How does a protein grip a surface that is greasy in the middle and charged around the edge? Burying nonpolar groups can pay well, but every polar group buried with them gives up water and needs a partner in return. Our target, a STAS domain-containing protein from a Deltaproteobacteria bacterium, poses this problem with strands bearing nonpolar residues and histidines, bordered by arginines and aspartates.

The target sequence is: MAANFRISTRKDADGIHLRLQGDFDGSSAYELLNVLKSRCRGISRVFIHTGRLRSVHPFGLGVFGSNLDFLKNRAVRVVYCGRHAAEISPGVRP

The binder is a nanobody, and it starts as: QVQLVESGGGLVQAEGSLRLSCLVSGDTSGGPLMGWYRQAPGKQREFVARIDFKGITEYADSVRGRFTISKDNSKKTLYLQMGSLQPEDTAVYYCRLLDDDVYWGQGTQVTVSS

Structure prediction before any mutation:
Amino acid sequence: MAANFRISTRKDADGIHLRLQGDFDGSSAYELLNVLKSRCRGISRVFIHTGRLRSVHPFGLGVFGSNLDFLKNRAVRVVYCGRHAAEISPGVRP
Amino acid sequence: QVQLVESGGGLVQAEGSLRLSCLVSGDTSGGPLMGWYRQAPGKQREFVARIDFKGITEYADSVRGRFTISKDNSKKTLYLQMGSLQPEDTAVYYCRLLDDDVYWGQGTQVTVSS
């Protein structure tokens, strides 16, 4: 599964950038959540780049969106970009 | 490909105002992150402002309250309204678009004299 889904990490003056590659399913969502938990300490900005994702599965979206409560207690802003940003970005649904 | 063209730079007196524009050409996704950066001579390029695909904005502390980022999707244009300009704002201002790839404009010079 690591060969199909990958998270590349880079740090710059803006914050930490997580580039997602491969298929975003339930296991991928948990992997991203784990990286967010481990990489958010002392970091004010995290950028999630979705443009290299091959596919996004509804179950992955469900797992990811349902497990973000840990962010509510942190002074971190998570910013999404790329072609799958709207799908993956949690938020108030209209 | 995506191309970014800045305009609106120039020479202005302190306490003056300028409006920078960045025209986006080419196909973008539904989730671009757009922003302005600046680089003064001999300094590192620094963040000024950004606006995400949902319209949520963020500013560097040094410009908060004086600068306003906005976009007009129908014109494919990103703006930076700069007010209360000071000599320290003198720099080349760059438009950046973060989408599937990273795109930068060529930059536009802003010079604040007094």

Residues are numbered sequentially along each chain, without an antibody numbering scheme. The structures here are predictions, and every verdict on binding is computed from their interfaces rather than measured. Each design makes one change to the reference, the best binder so far, which at first is the starting sequence.

What happens if we change L to H at position 98, in the binder's CDR3? By the model, the design is much less likely to bind. L98 rests against the target's H49 and C81. Histidine hydrogen-bonds to H49 but leaves C81, and the binder's D100 stops packing against the target's R83. The new bond may not repay the cost of burying a polar ring.

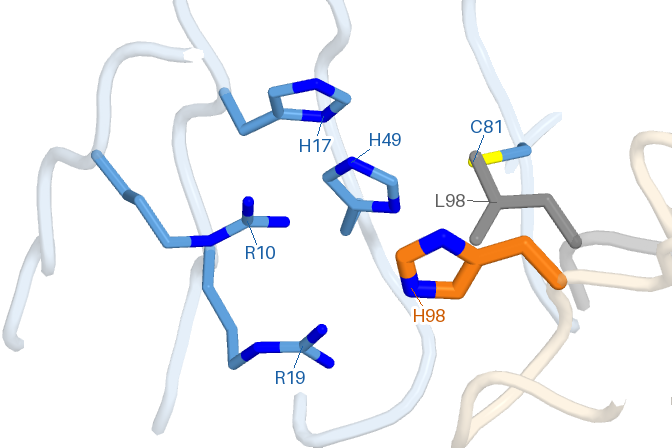
L to H at position 98 near the target's H17, H49 and C81, with the old side chain gray, the new one orange and target residues blue. Throughout, dashed lines are the polar contacts of just the one model drawn; only those that persist from model to model count as bonds in the text.

How about E to Q at position 58, in CDR2? Predicted binding becomes far less likely. E58 forms salt bridges with the target's R45 and R77, whereas glutamine keeps only packing and a hydrogen bond with R45. The binder's T57 also loses its backbone hydrogen bond to R77. Since the two side chains are nearly the same shape, charge is probably what matters.

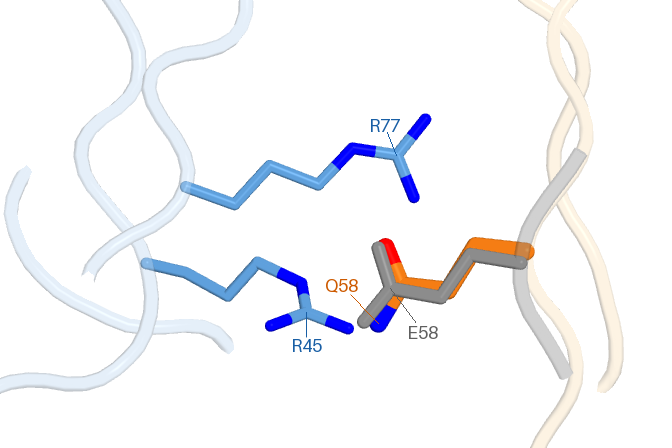
E to Q at position 58, with the target's R45 and R77.

Suppose we change L to Y at position 98? The model finds this design about as likely to bind as the reference, which stays. Tyrosine gives up the target's C81 but lies against H17 and H49 and hydrogen-bonds to D14. Its broad ring and hydroxyl seem to make up for what is lost, so there is room here for something larger than leucine.

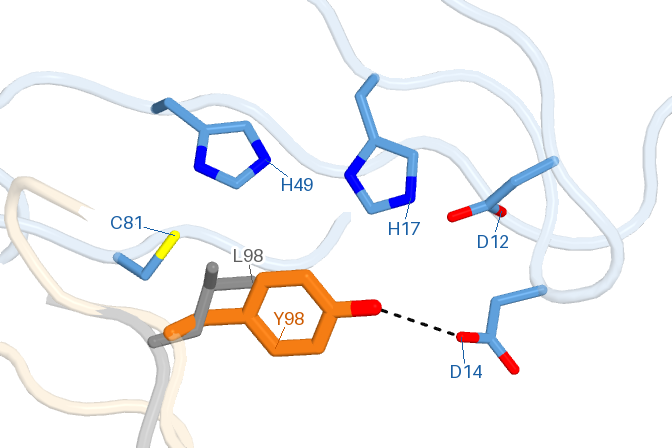
L to Y at position 98, with the target's D14, H17, H49 and C81.

What does G to L at position 31, in CDR1, do? It leaves the computed chance of binding essentially unchanged, and we keep glycine. The backbone hydrogen bond to the target's G82 survives, and leucine adds contact with the helical A85 and A86. Meanwhile the binder's S29 and D100 loosen their hold on the target's R83, and T57 lets go of R77. Gains and losses may simply cancel.

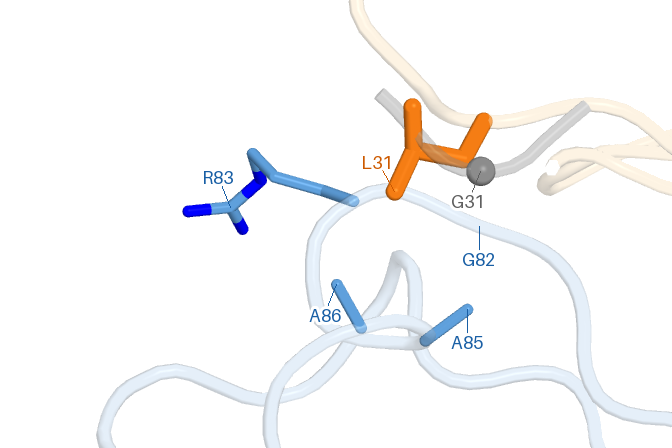
G to L at position 31, with the target's G82, R83, A85 and A86.

And D to Q at position 99, in CDR3? This design is much less likely to bind, by the model. Either side chain only grazes the target's G82 and R83, so the visible differences lie elsewhere. The binder's D100 gains a backbone hydrogen bond to the target's R19 but loses its bond to the R83 backbone, while S29 no longer packs against R83 and T57 releases R77. Perhaps position 99 helps shape its loop.

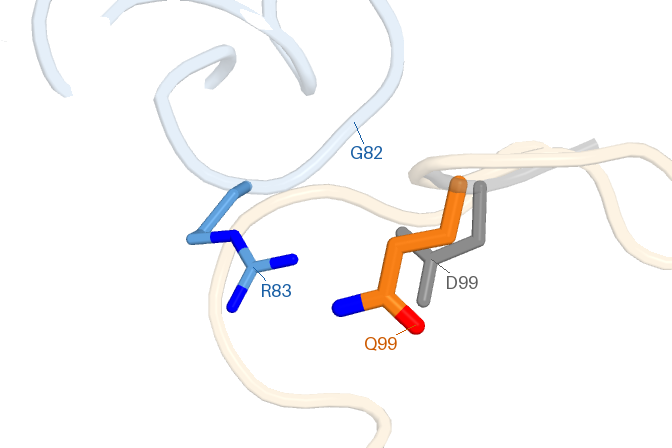
D to Q at position 99, with the target's G82 and R83.

What follows from R to I at position 96, also in CDR3? The model rates binding as less likely. R96 makes a salt bridge with the target's D14, while isoleucine finds no lasting partner, and the bond from the binder's T57 to the target's R77 disappears. A short hydrocarbon has little to offer a carboxylate, which plausibly explains the drop.

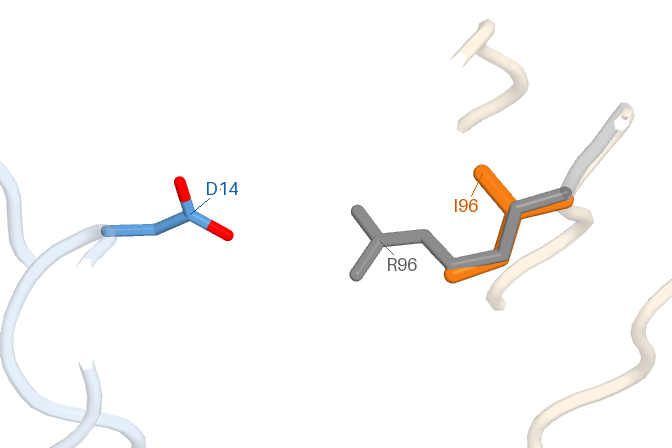
R to I at position 96, with the target's D14.

Now, what about G to P at position 31? Binding is far less likely in the prediction. The backbone bond to the target's G82 remains, but the binder's S29 and D100 both stop packing against R83, and D100 loses its hydrogen bond there. Leucine caused some of the same losses while adding contact with the helix. Proline adds no such packing, and its ring may constrain the loop awkwardly.

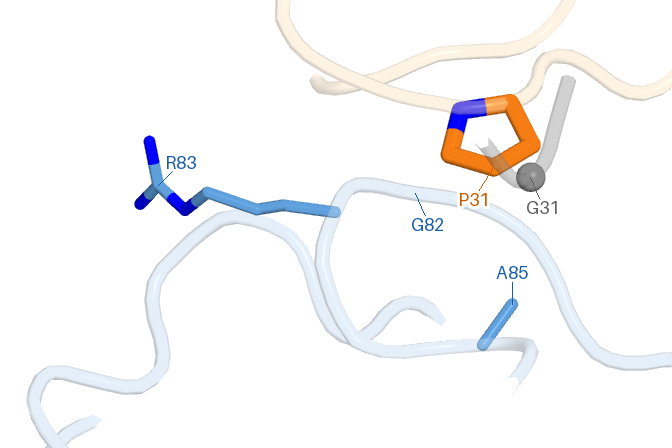
G to P at position 31, with the target's G82, R83 and A85.

Where does L to I at position 98 take us? The design is more likely to bind, by the model, and becomes the reference. Isoleucine touches the same target residues as leucine, H49 and C81, so the contacts do not explain the gain. Branching closer to the backbone may give a snugger fit with the same nonpolar chemistry.

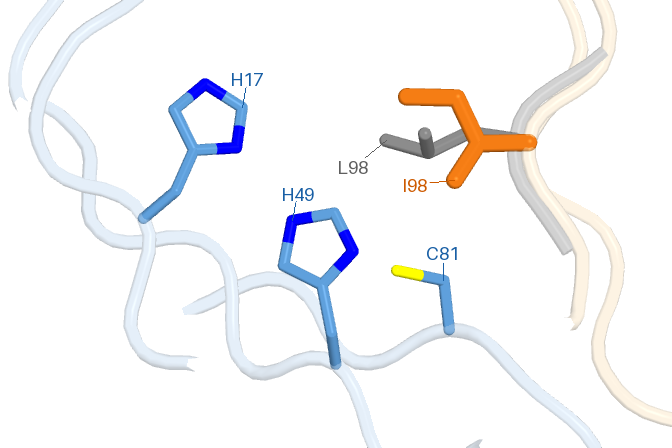
L to I at position 98, with the target's H17, H49 and C81.

With I98 in place, what comes of D to S at position 52, in CDR2? The modelled likelihood of binding falls sharply. The binder's D52 only brushes the target's V79, and serine makes no persistent contact. Elsewhere, the binder's S29 and K54 gain hydrogen bonds to the target backbone at G82 and P90, and E58 settles against R77 as T57 releases it. None of this accounts for so large a fall, though aspartate may support CDR2 from within.

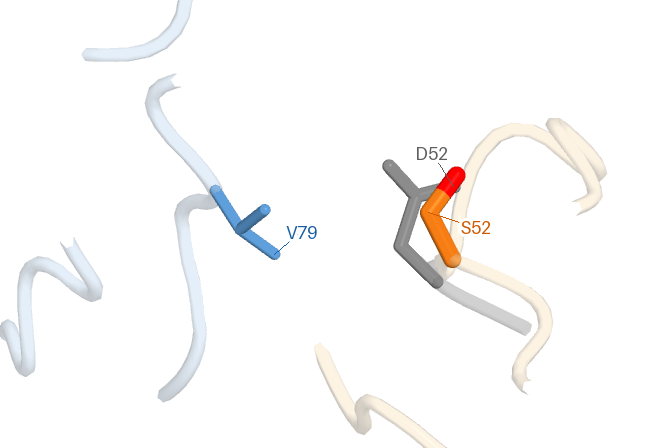
D to S at position 52, with the target's V79.

How does F to L at position 53, next door, fare? The model makes it much less likely to bind. F53 lies against the target's Y80, A85, A86 and S89. With leucine, the prediction cannot place the binder reliably, so we have no new contacts to read. A reasonable inference is that this patch needs the broad, flat ring, and being nonpolar is not enough.

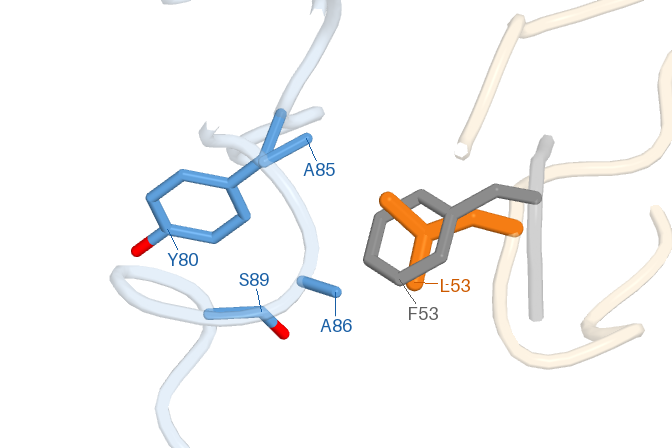
F to L at position 53, with the target's Y80, A85, A86 and S89.

What if we change S to R at position 29, in CDR1? The result is less likely to bind, by the model. S29 nestles against the target's R83 and hydrogen-bonds to its backbone. Arginine loses these contacts and brings its own positive charge near R83, while the binder's T57 again releases the target's R77. Repulsion and bulk are both plausible causes.

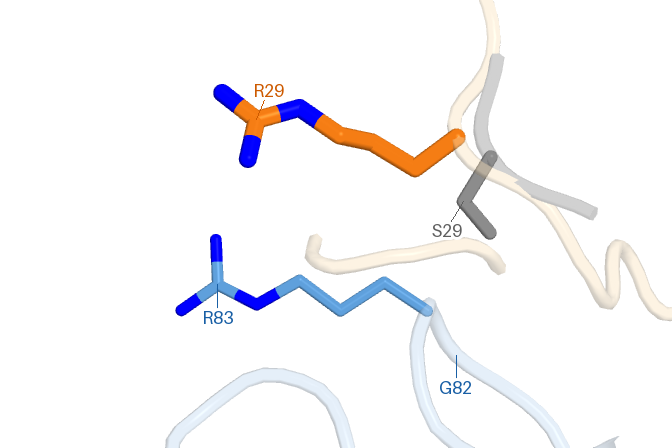
S to R at position 29, with the target's G82 and R83.

What would you expect from D to N at position 99? The predicted chance of binding hardly moves, and the reference stands. Asparagine skims the target's G82 and R83 as aspartate does, although the binder's S29 packing against R83 and T57 bond to R77 both lapse. Asparagine and glutamine are both neutral, so glutamine's trouble probably comes from its extra length more than from the missing charge.

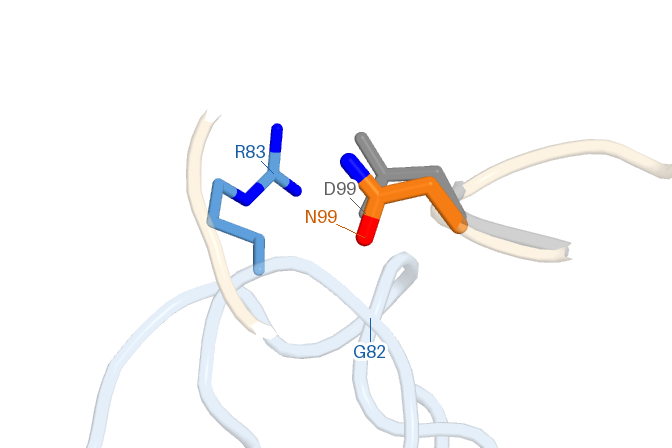
D to N at position 99, with the target's G82 and R83.

What about L to V at position 33, in CDR1? The model judges this design more likely to bind, and it takes over as the reference, with I98 retained. L33 contacts the target's F47 and V79, whereas valine contacts V79 and C81. The binder's S29 now packs against and hydrogen-bonds to the target's G82, and its framework Y37 reaches A13. In exchange, the binder's R50 loses its salt bridge to D14, T57 leaves R77, and I98 leaves H49. The smaller side chain may let the surfaces settle together differently.

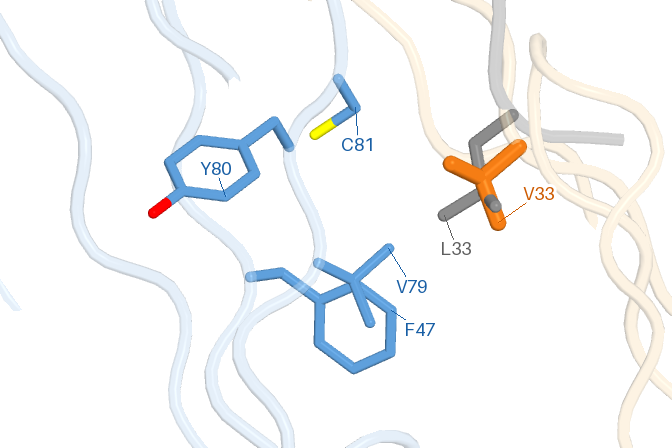
L to V at position 33, with the target's F47, V79, Y80 and C81.

On this background, how does I to E at position 98 turn out? It is far less likely to bind, according to the model. I98 now sits among the target's D14, H17, F47 and C81. Glutamate keeps C81 and hydrogen-bonds to H49, but abandons the others. The binder's R50 regains its bridge to D14, while S29 and Y37 lose their new contacts with G82 and A13. As with histidine, a bond to H49 seems poor compensation for burying a polar group.

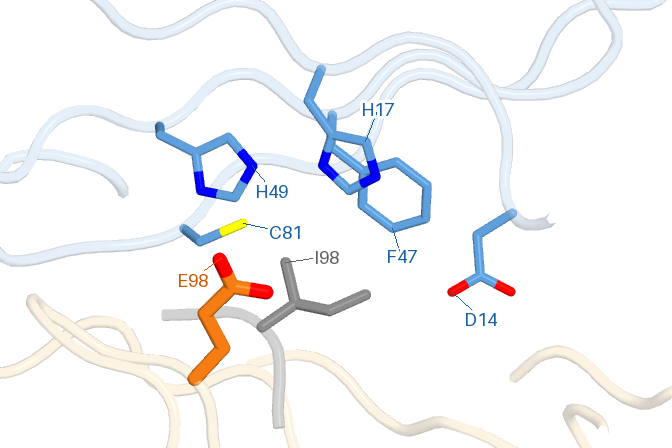
I to E at position 98, with the target's D14, H17, F47, H49 and C81.

What does D to Q at position 99 do alongside V33 and I98? Once again, the model finds binding much less likely. Both residues hydrogen-bond through their backbone to the target's H49. The shift appears in CDR1, where the binder's S29 loses its grip on the target's G82 and packing against R83, and G30 makes backbone bonds to both instead. The longer side chain may disturb how neighboring loops sit together.

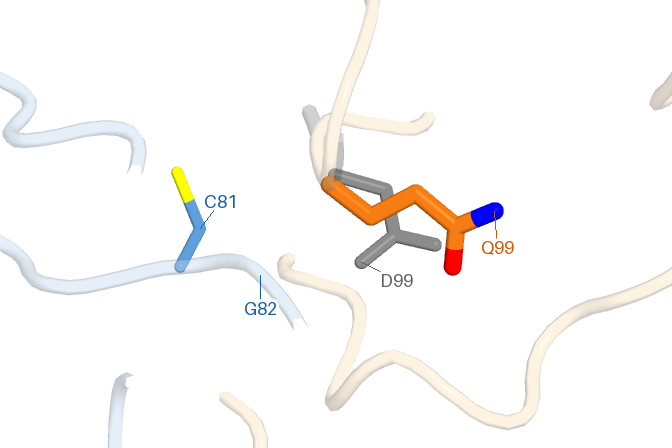
D to Q at position 99, with the target's C81 and G82.

What happens with R to D at position 50, in CDR2? Computed binding becomes far less likely. R50 lies against the target's F47, close to the similarly charged R45. Aspartate replaces that apparent repulsion with salt bridges to R45 and R77, and the binder's D52 also bridges to R77. However, position 50 no longer covers the target's F47, and the binder's V33 leaves C81 and S29 leaves G82. The new ion pairs may draw the binder away from a better fit.

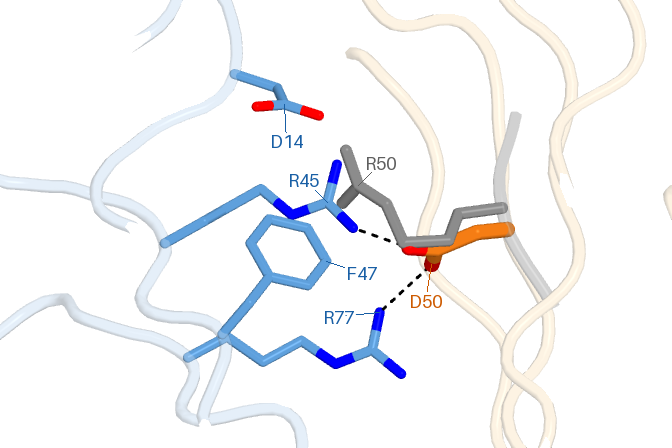
R to D at position 50, with the target's D14, R45, F47 and R77.

And if we change G to T at position 31? By the model, that design is less likely to bind. Threonine keeps the backbone bond to the target's G82 and adds another from its side chain, and the binder's K54 gains a bond to the P90 backbone. But the binder's S29 loses its bond to G82, and I98 leaves C81. Threonine may merely displace serine, without the helix packing that leucine supplied.

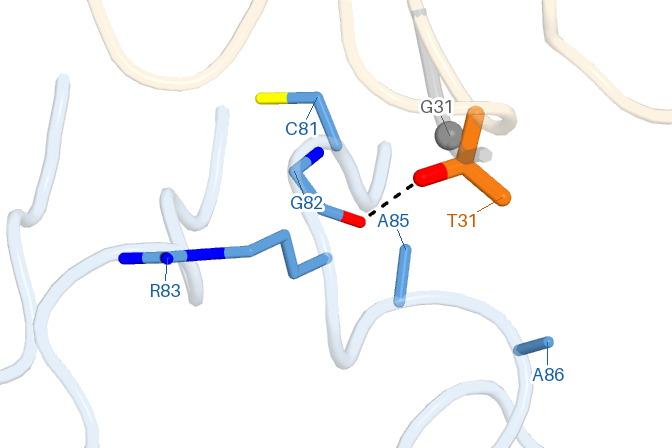
G to T at position 31, with the target's C81, G82, R83, A85 and A86.

How does R to E at position 50 compare? This design is much less likely to bind in the model. Glutamate also bridges to the target's R45 and R77 and gives up F47. The binder's R96 ends up near the positive R45, while S29 loses G82 and Y37 loses A13. Both acids fare poorly, suggesting that arginine's contact with the aromatic ring, and the orientation it supports, outweigh the nearby like charge.

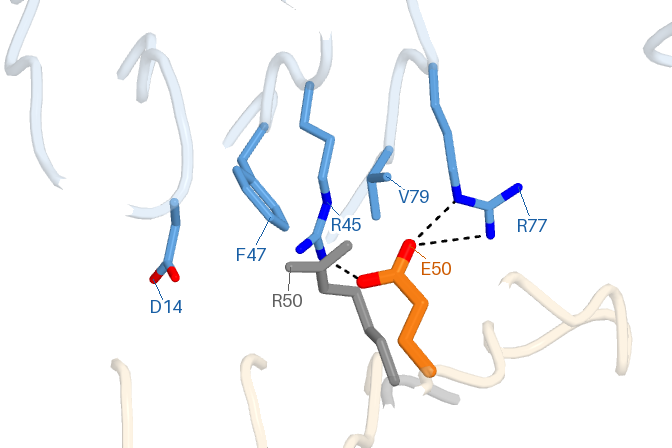
R to E at position 50, with the target's D14, R45, F47, R77 and V79.

The best design overall carries L to I at position 98 and L to V at position 33. By the model, it is far more likely to bind than the starting nanobody, and its interface is predicted with confidence.

Its sequence is: QVQLVESGGGLVQAEGSLRLSCLVSGDTSGGPVMGWYRQAPGKQREFVARIDFKGITEYADSVRGRFTISKDNSKKTLYLQMGSLQPEDTAVYYCRLIDDDVYWGQGTQVTVSS

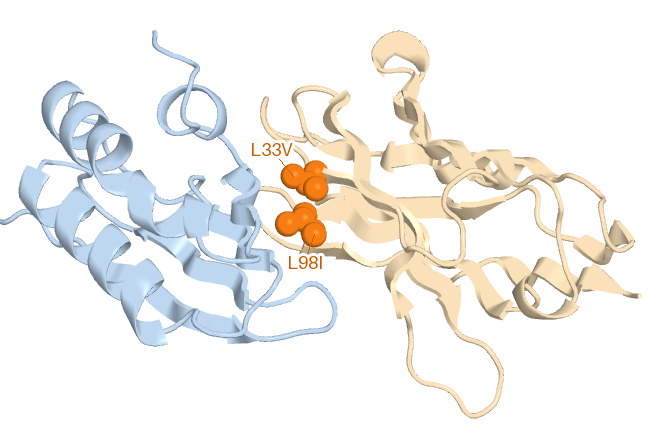
The whole final complex, with the target pale blue, the binder pale orange and the side chains that differ from the start as orange spheres.

So what does this target want from a binder? In the center, the predictions favor compact, branched, nonpolar side chains: V33 against the target's V79 and C81, and I98 against its H17, F47 and C81. They favor the aromatic F53 over the target's A85 and A86. Around the edge, they favor the acidic E58 facing the target's R45 and R77, the basic R96 facing its D12 and D14, and R50 lying against its F47. Along the target's G82 and R83, the binder's small S29 and G31 suit the backbone, though leucine is tolerated at 31. Short side chains are preferred at 99, either aspartate or asparagine, and aspartate is favored over serine at 52.

The predictions argue against histidine or glutamate at binder position 98, acids at 50, arginine at 29, proline or threonine at 31, and glutamine at 58 or 99. On this surface, they favor preserving the nonpolar fit and the seating of the loops over adding a hydrogen bond or salt bridge that disturbs them.